# Reading a minibinder interface on LptB

A tyrosine in the last helix of LptB lay in the middle of this binding site, with nonpolar side chains around it and charged ones at the rim. LptB, here from Pseudomonadota, is the ATP-binding protein of the lipopolysaccharide export system.

Target sequence: MTQLLEVESLDVQFAGLHALRDVSLGLEAGQITAVIGPNGAGKTTLFNAISGYVRPSGGSVRLRGHDVARLSPHSIAEHGIRRTFQNGGLFPALTVLENVLTGLHAQTHGSFLDVILGRRRALASEREMIAKSRELLSLMQMDHMADTRAADLSGGQQRIVEIVRTVASEPPVLLLDEPAVGLSPLARDQMMDIINRMAGEKGVGILLIEHAVELVMAGADRIMVMAAGQRIAEGTPAEIREDRAVLEAYLGHA

Starting minibinder, 83 residues: MSEEEEREKLLEIKKELITEAYKLYSQGERIKDPEKREVVKDKAMNIIFVLKFGLGDLPVEEMKEKLEKLKEKLEEAKELAEQ

Modelled complex:
Amino acid sequence: MTQLLEVESLDVQFAGLHALRDVSLGLEAGQITAVIGPNGAGKTTLFNAISGYVRPSGGSVRLRGHDVARLSPHSIAEHGIRRTFQNGGLFPALTVLENVLTGLHAQTHGSFLDVILGRRRALASEREMIAKSRELLSLMQMDHMADTRAADLSGGQQRIVEIVRTVASEPPVLLLDEPAVGLSPLARDQMMDIINRMAGEKGVGILLIEHAVELVMAGADRIMVMAAGQRIAEGTPAEIREDRAVLEAYLGHA
Amino acid sequence: MSEEEEREKLLEIKKELITEAYKLYSQGERIKDPEKREVVKDKAMNIIFVLKFGLGDLPVEEMKEKLEKLKEKLEEAKELAEQ
């Protein structure tokens, strides 16, 4: 019933150009909502505004009732809105496991330096974080590479580890920016299994941008369609499939 | 020709166009110019979306009209890819 994330009448302007116009969106805990639309529809701008990389001209972004719209990206992340691929790639000299652990330290009781220095309190917390990290890596069939340097991974493997790093923190809200790009069909299915577990078992609210319409139609609970900086439709996959405005928006950009 | 027979012919045309649109998407992925690559890939994906999800239970005449329009857009995107 209660909305976890509430975007209300969000406006974004660049030198008089309306990049977003009156965009509203609600997200419940445990809900997966896909944001789709033709290129230039405002999808990335919406994610940038929610995550603090773009300052809105108007409207609000509320997380658990608290307006976060004008906070810094760092502060928004601390409030519980995490986004994939924000901080560049992996740390190439660190192992896969070490890279995943950097994501968990945002929610932990010990610092990364405490883990490296071997403090007793940090060691107990570290064992729990290692177990969680290895479980997630195992779901992506990458646990056998836990001790591999990130620099030695393929581009696709690096992308998987980046997503696992972000998901491992189990934030209240997770923004996934084209998570399936460059993944094999098998890796794509495994990624969706993790996403579904985060939503269903951990109550994570998930917004995702995807171009792979088959993935969206199969995996999302709800779909919001954008065109020209506005929301033009919202509904279940079945409802969106039959929506005339959606048809015309995609036909017009074909 | 019955309406049912005409619908079946249109569905075959749809299947052919879907195949061609996926081929165009793959061709687009190999374009070296990043700006042109994105434009071609976007056009192909928009065509694929309409073909797979936008033609639902349209009347035969409307389905025919939309398929002809999509065929024209597909040919335009193919020409763009070859420039």

All structures and changes in binding described here were computational predictions, not experimental observations.

That tyrosine was the target's Y250. Binder helix 2 lay across it, helix 3 ran past the target's R244, E248 and L251, and helix 1 supplied a hydrogen bond from Y22 to the target's E214. Each candidate was compared with the parent, the best design up to that point. Substitutions always refer to the binder.

## The V213–M217 patch and the charged rim

The first candidate combined F53→E and E62→Q. In helix 2, F53 had packed against the target's V213, E214, M217 and R241, while E62 in helix 3 had formed a salt bridge with R244. The candidate scored far below the parent and had no reliable pose. Putting a carboxylate on a largely nonpolar patch and neutralizing a salt bridge could each have been costly.

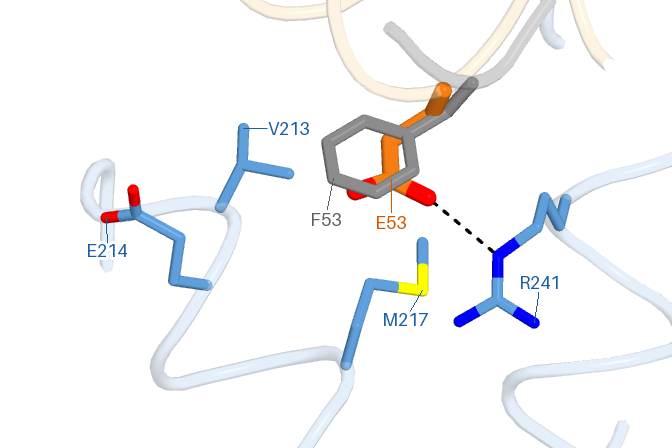
F53→E beside V213, E214, M217 and R241, with the old side chain gray, the new one orange and target residues blue. Here and below, any dashes link polar atoms that lie close in one sampled model; some don't hold up in repeat predictions, and the text doesn't count them.

E62→Y came next, replacing only the partner of the target's R244. It was expected to hurt binding, and the binder could not be placed with confidence. Tyrosine lacks a negative charge, so the lost salt bridge was a likely cause.

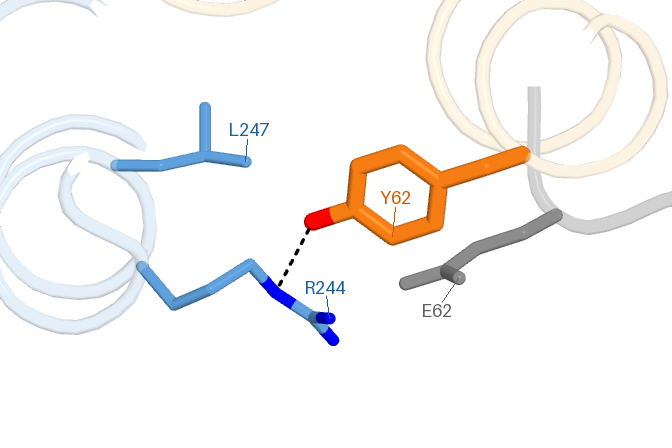
E62→Y with target residues R244 and L247.

L58→Y and L70→R changed a loop leucine that had grazed the target's R244 and a helix 3 leucine that had rested on L251. Together they scored far below the parent, leaving the pose uncertain. Arginine may have suited the nonpolar L251 poorly, or tyrosine may have crowded the loop.

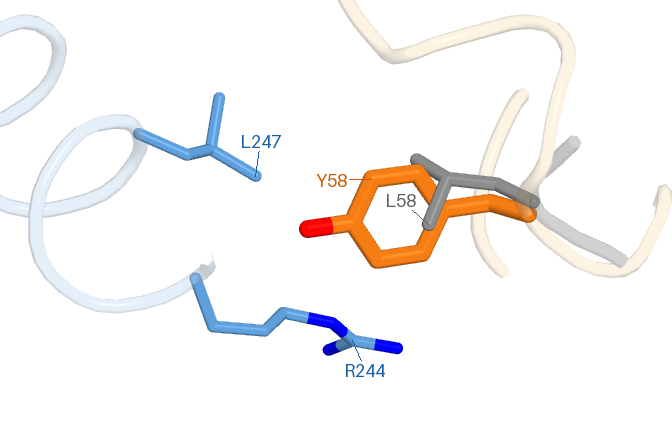
L58→Y near the target's R244 and L247, with the variant laid onto the earlier design's pose.

E62→D was paired with K66→E. E62 had bridged to the target's R244, and K66 had bridged to E248 while packing on L251. Predicted binding suffered badly, and no dependable pose emerged. Aspartate keeps the charge but shortens the reach, and glutamate at 66 would face a like charge, so both salt bridges may have failed.

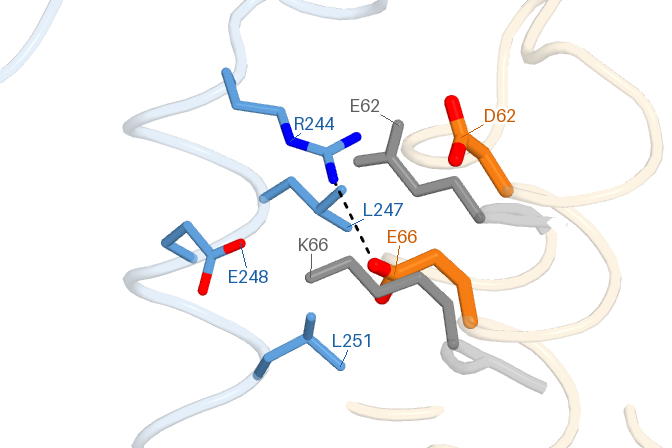
K66→E and E62→D with the target's R244, L247, E248 and L251.

## Helix 2 from H211 to the target's C-terminus

The starting design was still the parent when M45→R and K69→E were made. M45 had only brushed the target's H211, and K69 had packed on L251. This candidate scored far above the parent and replaced it. R45 now packed on H211, while E69 kept the L251 contact. The added packing offered one explanation, but the gain could not be assigned to either substitution alone.

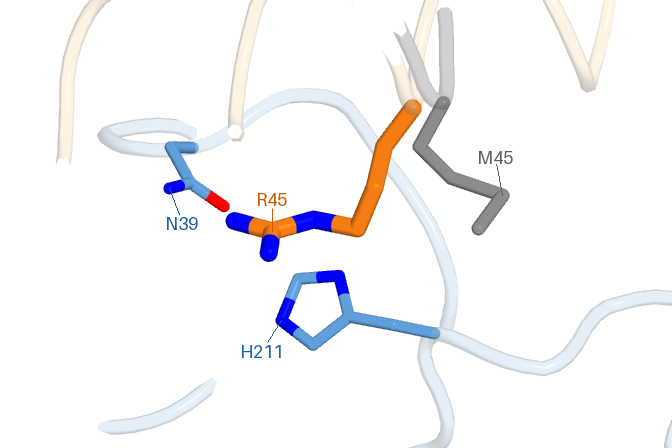
M45→R beside the target's N39 and H211.

I47→F and F53→Y followed. I47 had touched the target's terminal A254, and F53 had covered V213, E214, M217 and R241. The pair scored below the parent. Both new rings kept the old contacts, but the binder's K43 no longer packed on A254, perhaps because the bulkier F47 disturbed that corner.

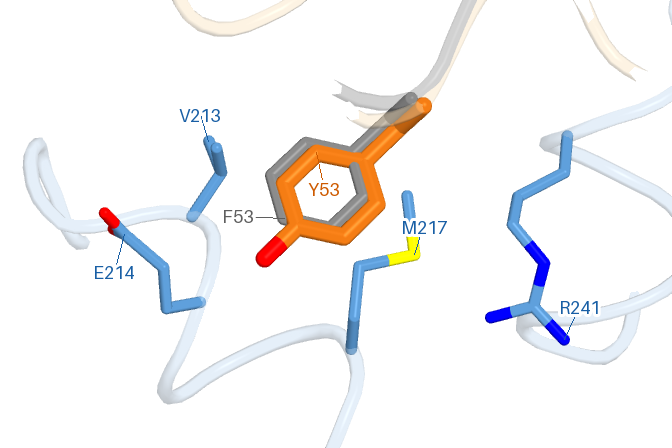
F53→Y against the target's V213, E214, M217 and R241.

F53→Y appeared again at the same patch, this time with D57→G, which removed a loop aspartate lying near the target's E242. The combination was expected to help, and it became the parent. Y53 packed on V213, M217 and R241, though not on E214 in this model, and G57 made no lasting contact. Relief of repulsion between the acidic residues was a plausible reason. Since tyrosine had featured in both a loss and a gain, its own contribution remained unclear.

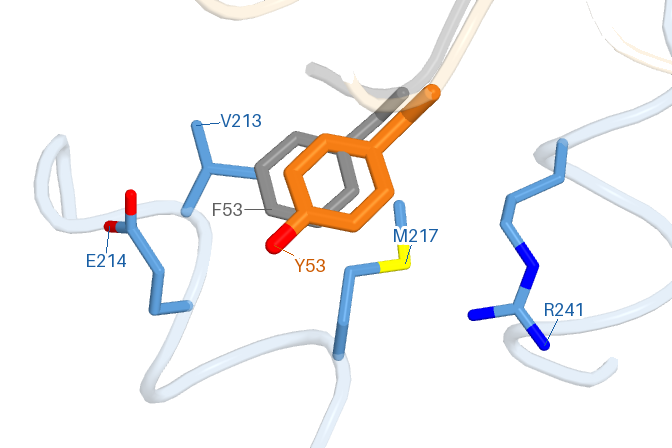
F53→Y with V213, E214, M217 and R241 of the target.

K43→S and I47→V shortened two side chains that had both packed on the target's A254. The candidate fell far below the parent and yielded no trustworthy pose. The smaller residues may have been unable to reach the end of the target chain.

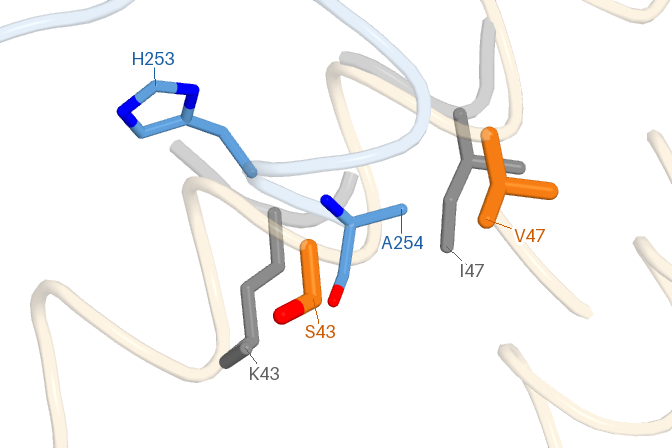
K43→S and I47→V near the target's H253 and A254.

## The surface around R241, V246 and L247

G54→L added a side chain where helix 2 had barely reached the target's R241 and L247. It scored above the parent and was carried forward. L54 packed on R241, V246 and L247, and the binder's K73 gained a hydrogen bond to the backbone of L251. Meanwhile, the binder's F49 lost contact with V246, and V50 with L247. Leucine probably filled a space that glycine had left open, and it suits a helix better as well.

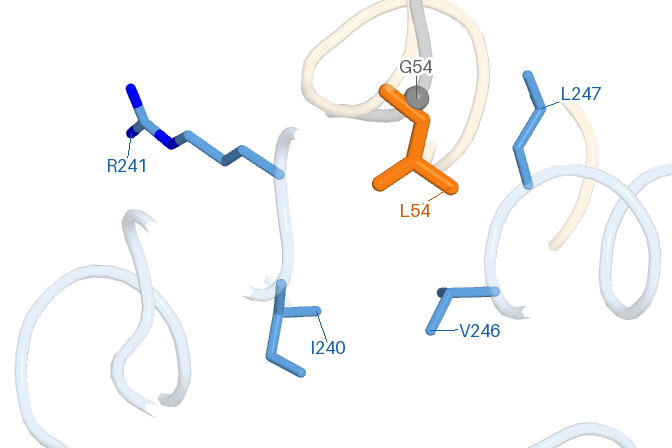
G54→L among the target's I240, R241, V246 and L247.

R45→E and L54→M then altered the residue on the target's H211 and the leucine on R241, V246 and L247. They were expected to hurt. M54 retained the leucine's partners, whereas E45 made only glancing contact with H211. That loss may have mattered, although the more flexible methionine could also have carried a cost.

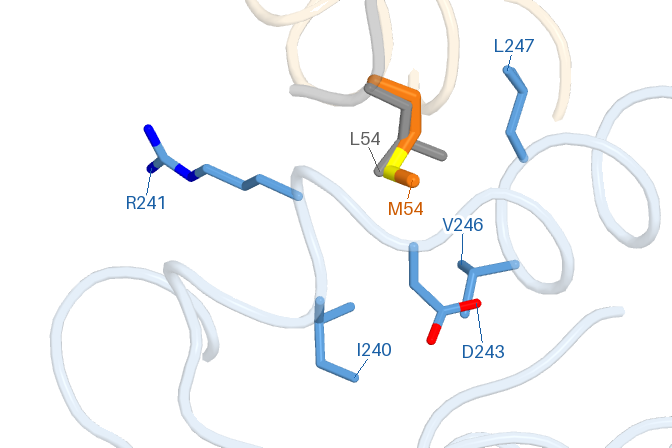
L54→M with the target's I240, R241, D243, V246 and L247.

## Contacts with A254

K43→R replaced a lysine that had packed on the target's A254 and hydrogen-bonded to its backbone. The candidate scored about level with the parent, which was retained. Arginine kept the packing without the hydrogen bond, suggesting that a long, basic side chain could serve without that particular bond.

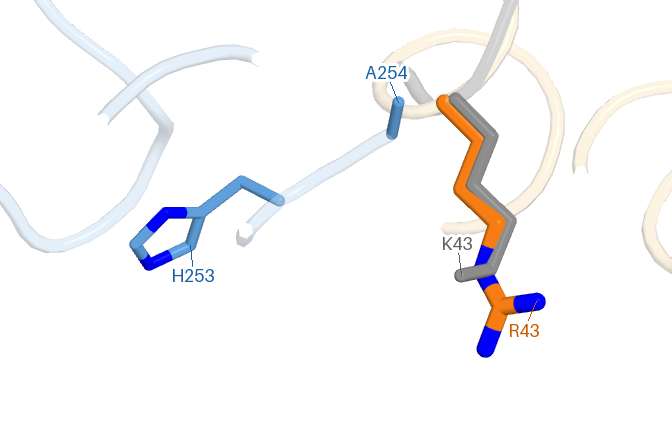
K43→R beside the target's H253 and A254.

I47→M changed another residue resting on the target's A254. It made little predicted difference and was not adopted. Methionine made the same contact, so a medium-sized nonpolar residue seemed sufficient.

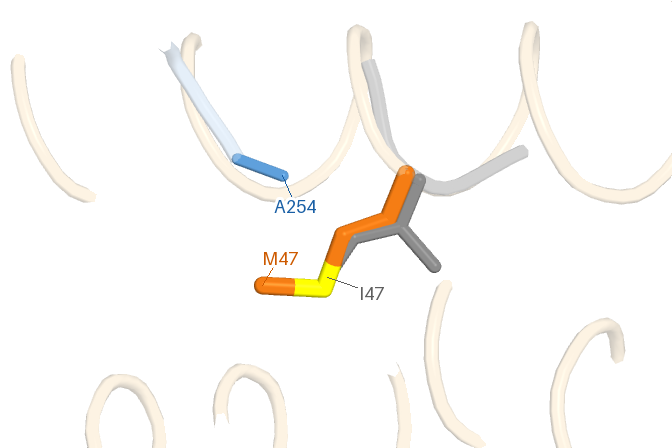
I47→M next to the target's A254.

## The aromatic contacts and their neighbors

Y53→L removed the ring that, in the current parent, lay on the target's V213, E214, M217 and R241. It scored far below the parent. L53 reached only V213 and M217, and the binder's F49 lost M217, although L54 gained Y250. Nonpolar character alone was apparently not enough, and the breadth of a ring was probably needed to span this patch.

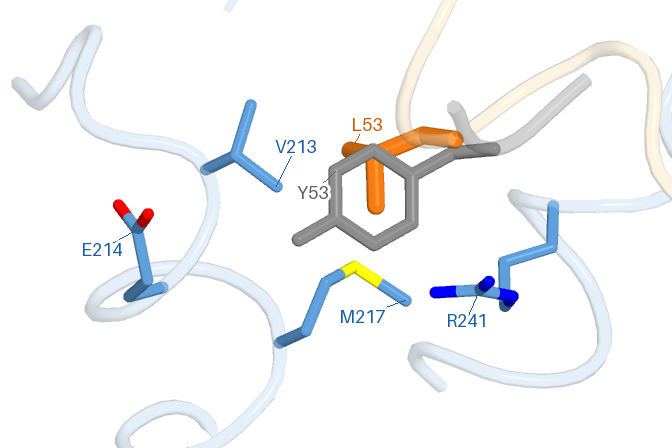
Y53→L facing the target's V213, E214, M217 and R241.

F49→M replaced the neighboring ring, which had packed on the target's I36, V213, M217 and Y250. The score was essentially unchanged, and the parent stayed. M49 kept all but I36. Elsewhere, the binder's L54 gained Y250 and K73 lost its hydrogen bond to the L251 backbone. A flexible nonpolar chain seemed able to do most of this ring's work.

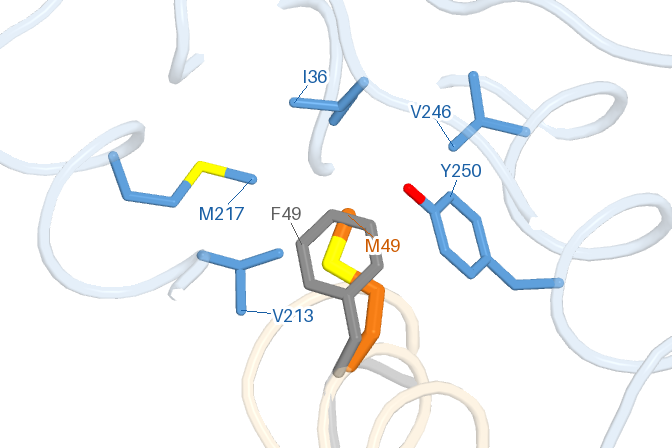
F49→M with the target's I36, V213, M217, V246 and Y250.

R45→M and L54→G restored the starting residues at the positions packing on the target's H211 and on R241, V246 and L247. This was expected to hurt a great deal. M45 still packed on H211, but G54 scarcely touched L247, while the binder's F49 and V50 regained V246 and L247, respectively. Losing the leucine probably contributed, given its earlier benefit alone, but the share due to position 45 was unresolved.

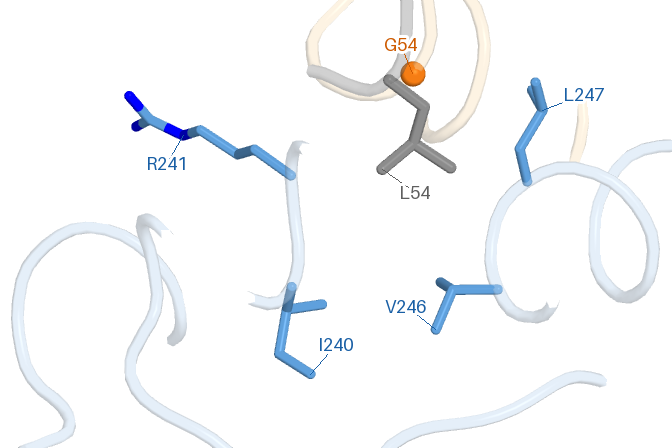
L54→G near the target's I240, R241, V246 and L247.

## The L251–A254 tail and the binder's loop

K73→D changed a helix 3 lysine that had hydrogen-bonded to the target's L251 backbone and packed on A254. It scored below the parent. D73 had no steady contact, the binder's K43 let go of A254, and N46 lost its hydrogen bond to the H253 backbone, although E69 gained one to H253. A short, acidic side chain cannot donate a hydrogen bond as lysine does, and it may have unsettled the whole tail.

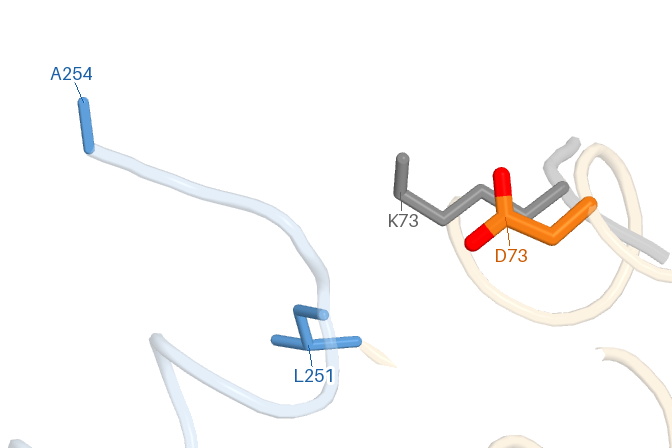
K73→D with the target's L251 and A254.

K43→W was combined with P59→E. K43 had held the target's A254 through packing and a backbone hydrogen bond, and P59 in the loop had lightly touched R244. The pair came out far below the parent. W43 kept only the packing, and E59 made no stable contact. Arginine had lost the same hydrogen bond at little cost, so the likelier causes were tryptophan's bulk, the missing positive charge or a loop loosened without proline.

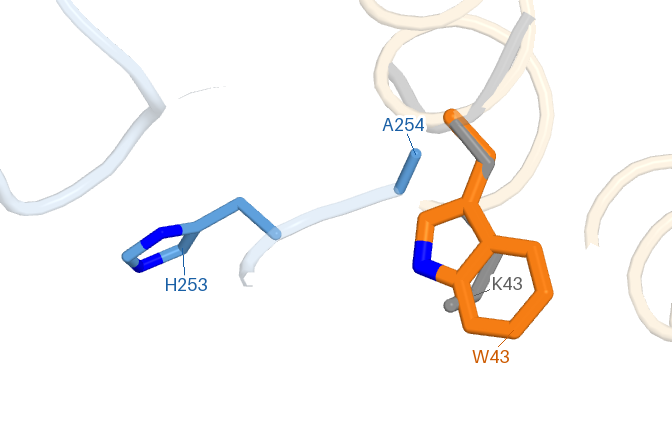
K43→W beside the target's H253 and A254.

## The whole interface

The best design was the candidate that introduced G54→L, which also carried M45→R, K69→E, F53→Y and D57→G. It scored far above the starting design, and its interface was predicted with confidence.

Final sequence: MSEEEEREKLLEIKKELITEAYKLYSQGERIKDPEKREVVKDKARNIIFVLKYLLGGLPVEEMKEKLEELKEKLEEAKELAEQ

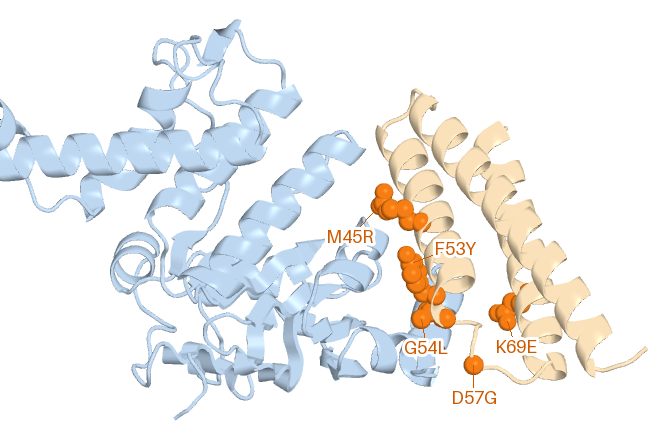
The final complex, with the target pale blue, the binder pale orange and side chains that differ from the start shown as orange spheres.

The predictions favored a nonpolar core on helix 2: an aromatic ring at 53 across the target's V213, E214, M217 and R241, leucine at 54 on R241, V246 and L247, and phenylalanine or methionine at 49 against Y250. Isoleucine or methionine suited position 47. The binder's N46 and V50 also lay on Y250, and its Y22, D42 and K52 made polar contacts, but none of these was varied.

At the rim, the predictions favored glutamate at 62 for the target's R244, lysine at 73 for the L251 backbone, and lysine or arginine at 43 for A254. Support for K66 opposite E248, L70 on L251, R45 on H211, E69 and an uncharged residue at 57 came only from paired substitutions. The modelled results argued against losing the ring at 53, leaving 54 without a side chain, breaking the rim's salt bridges, or placing short or very bulky residues against the target's tail.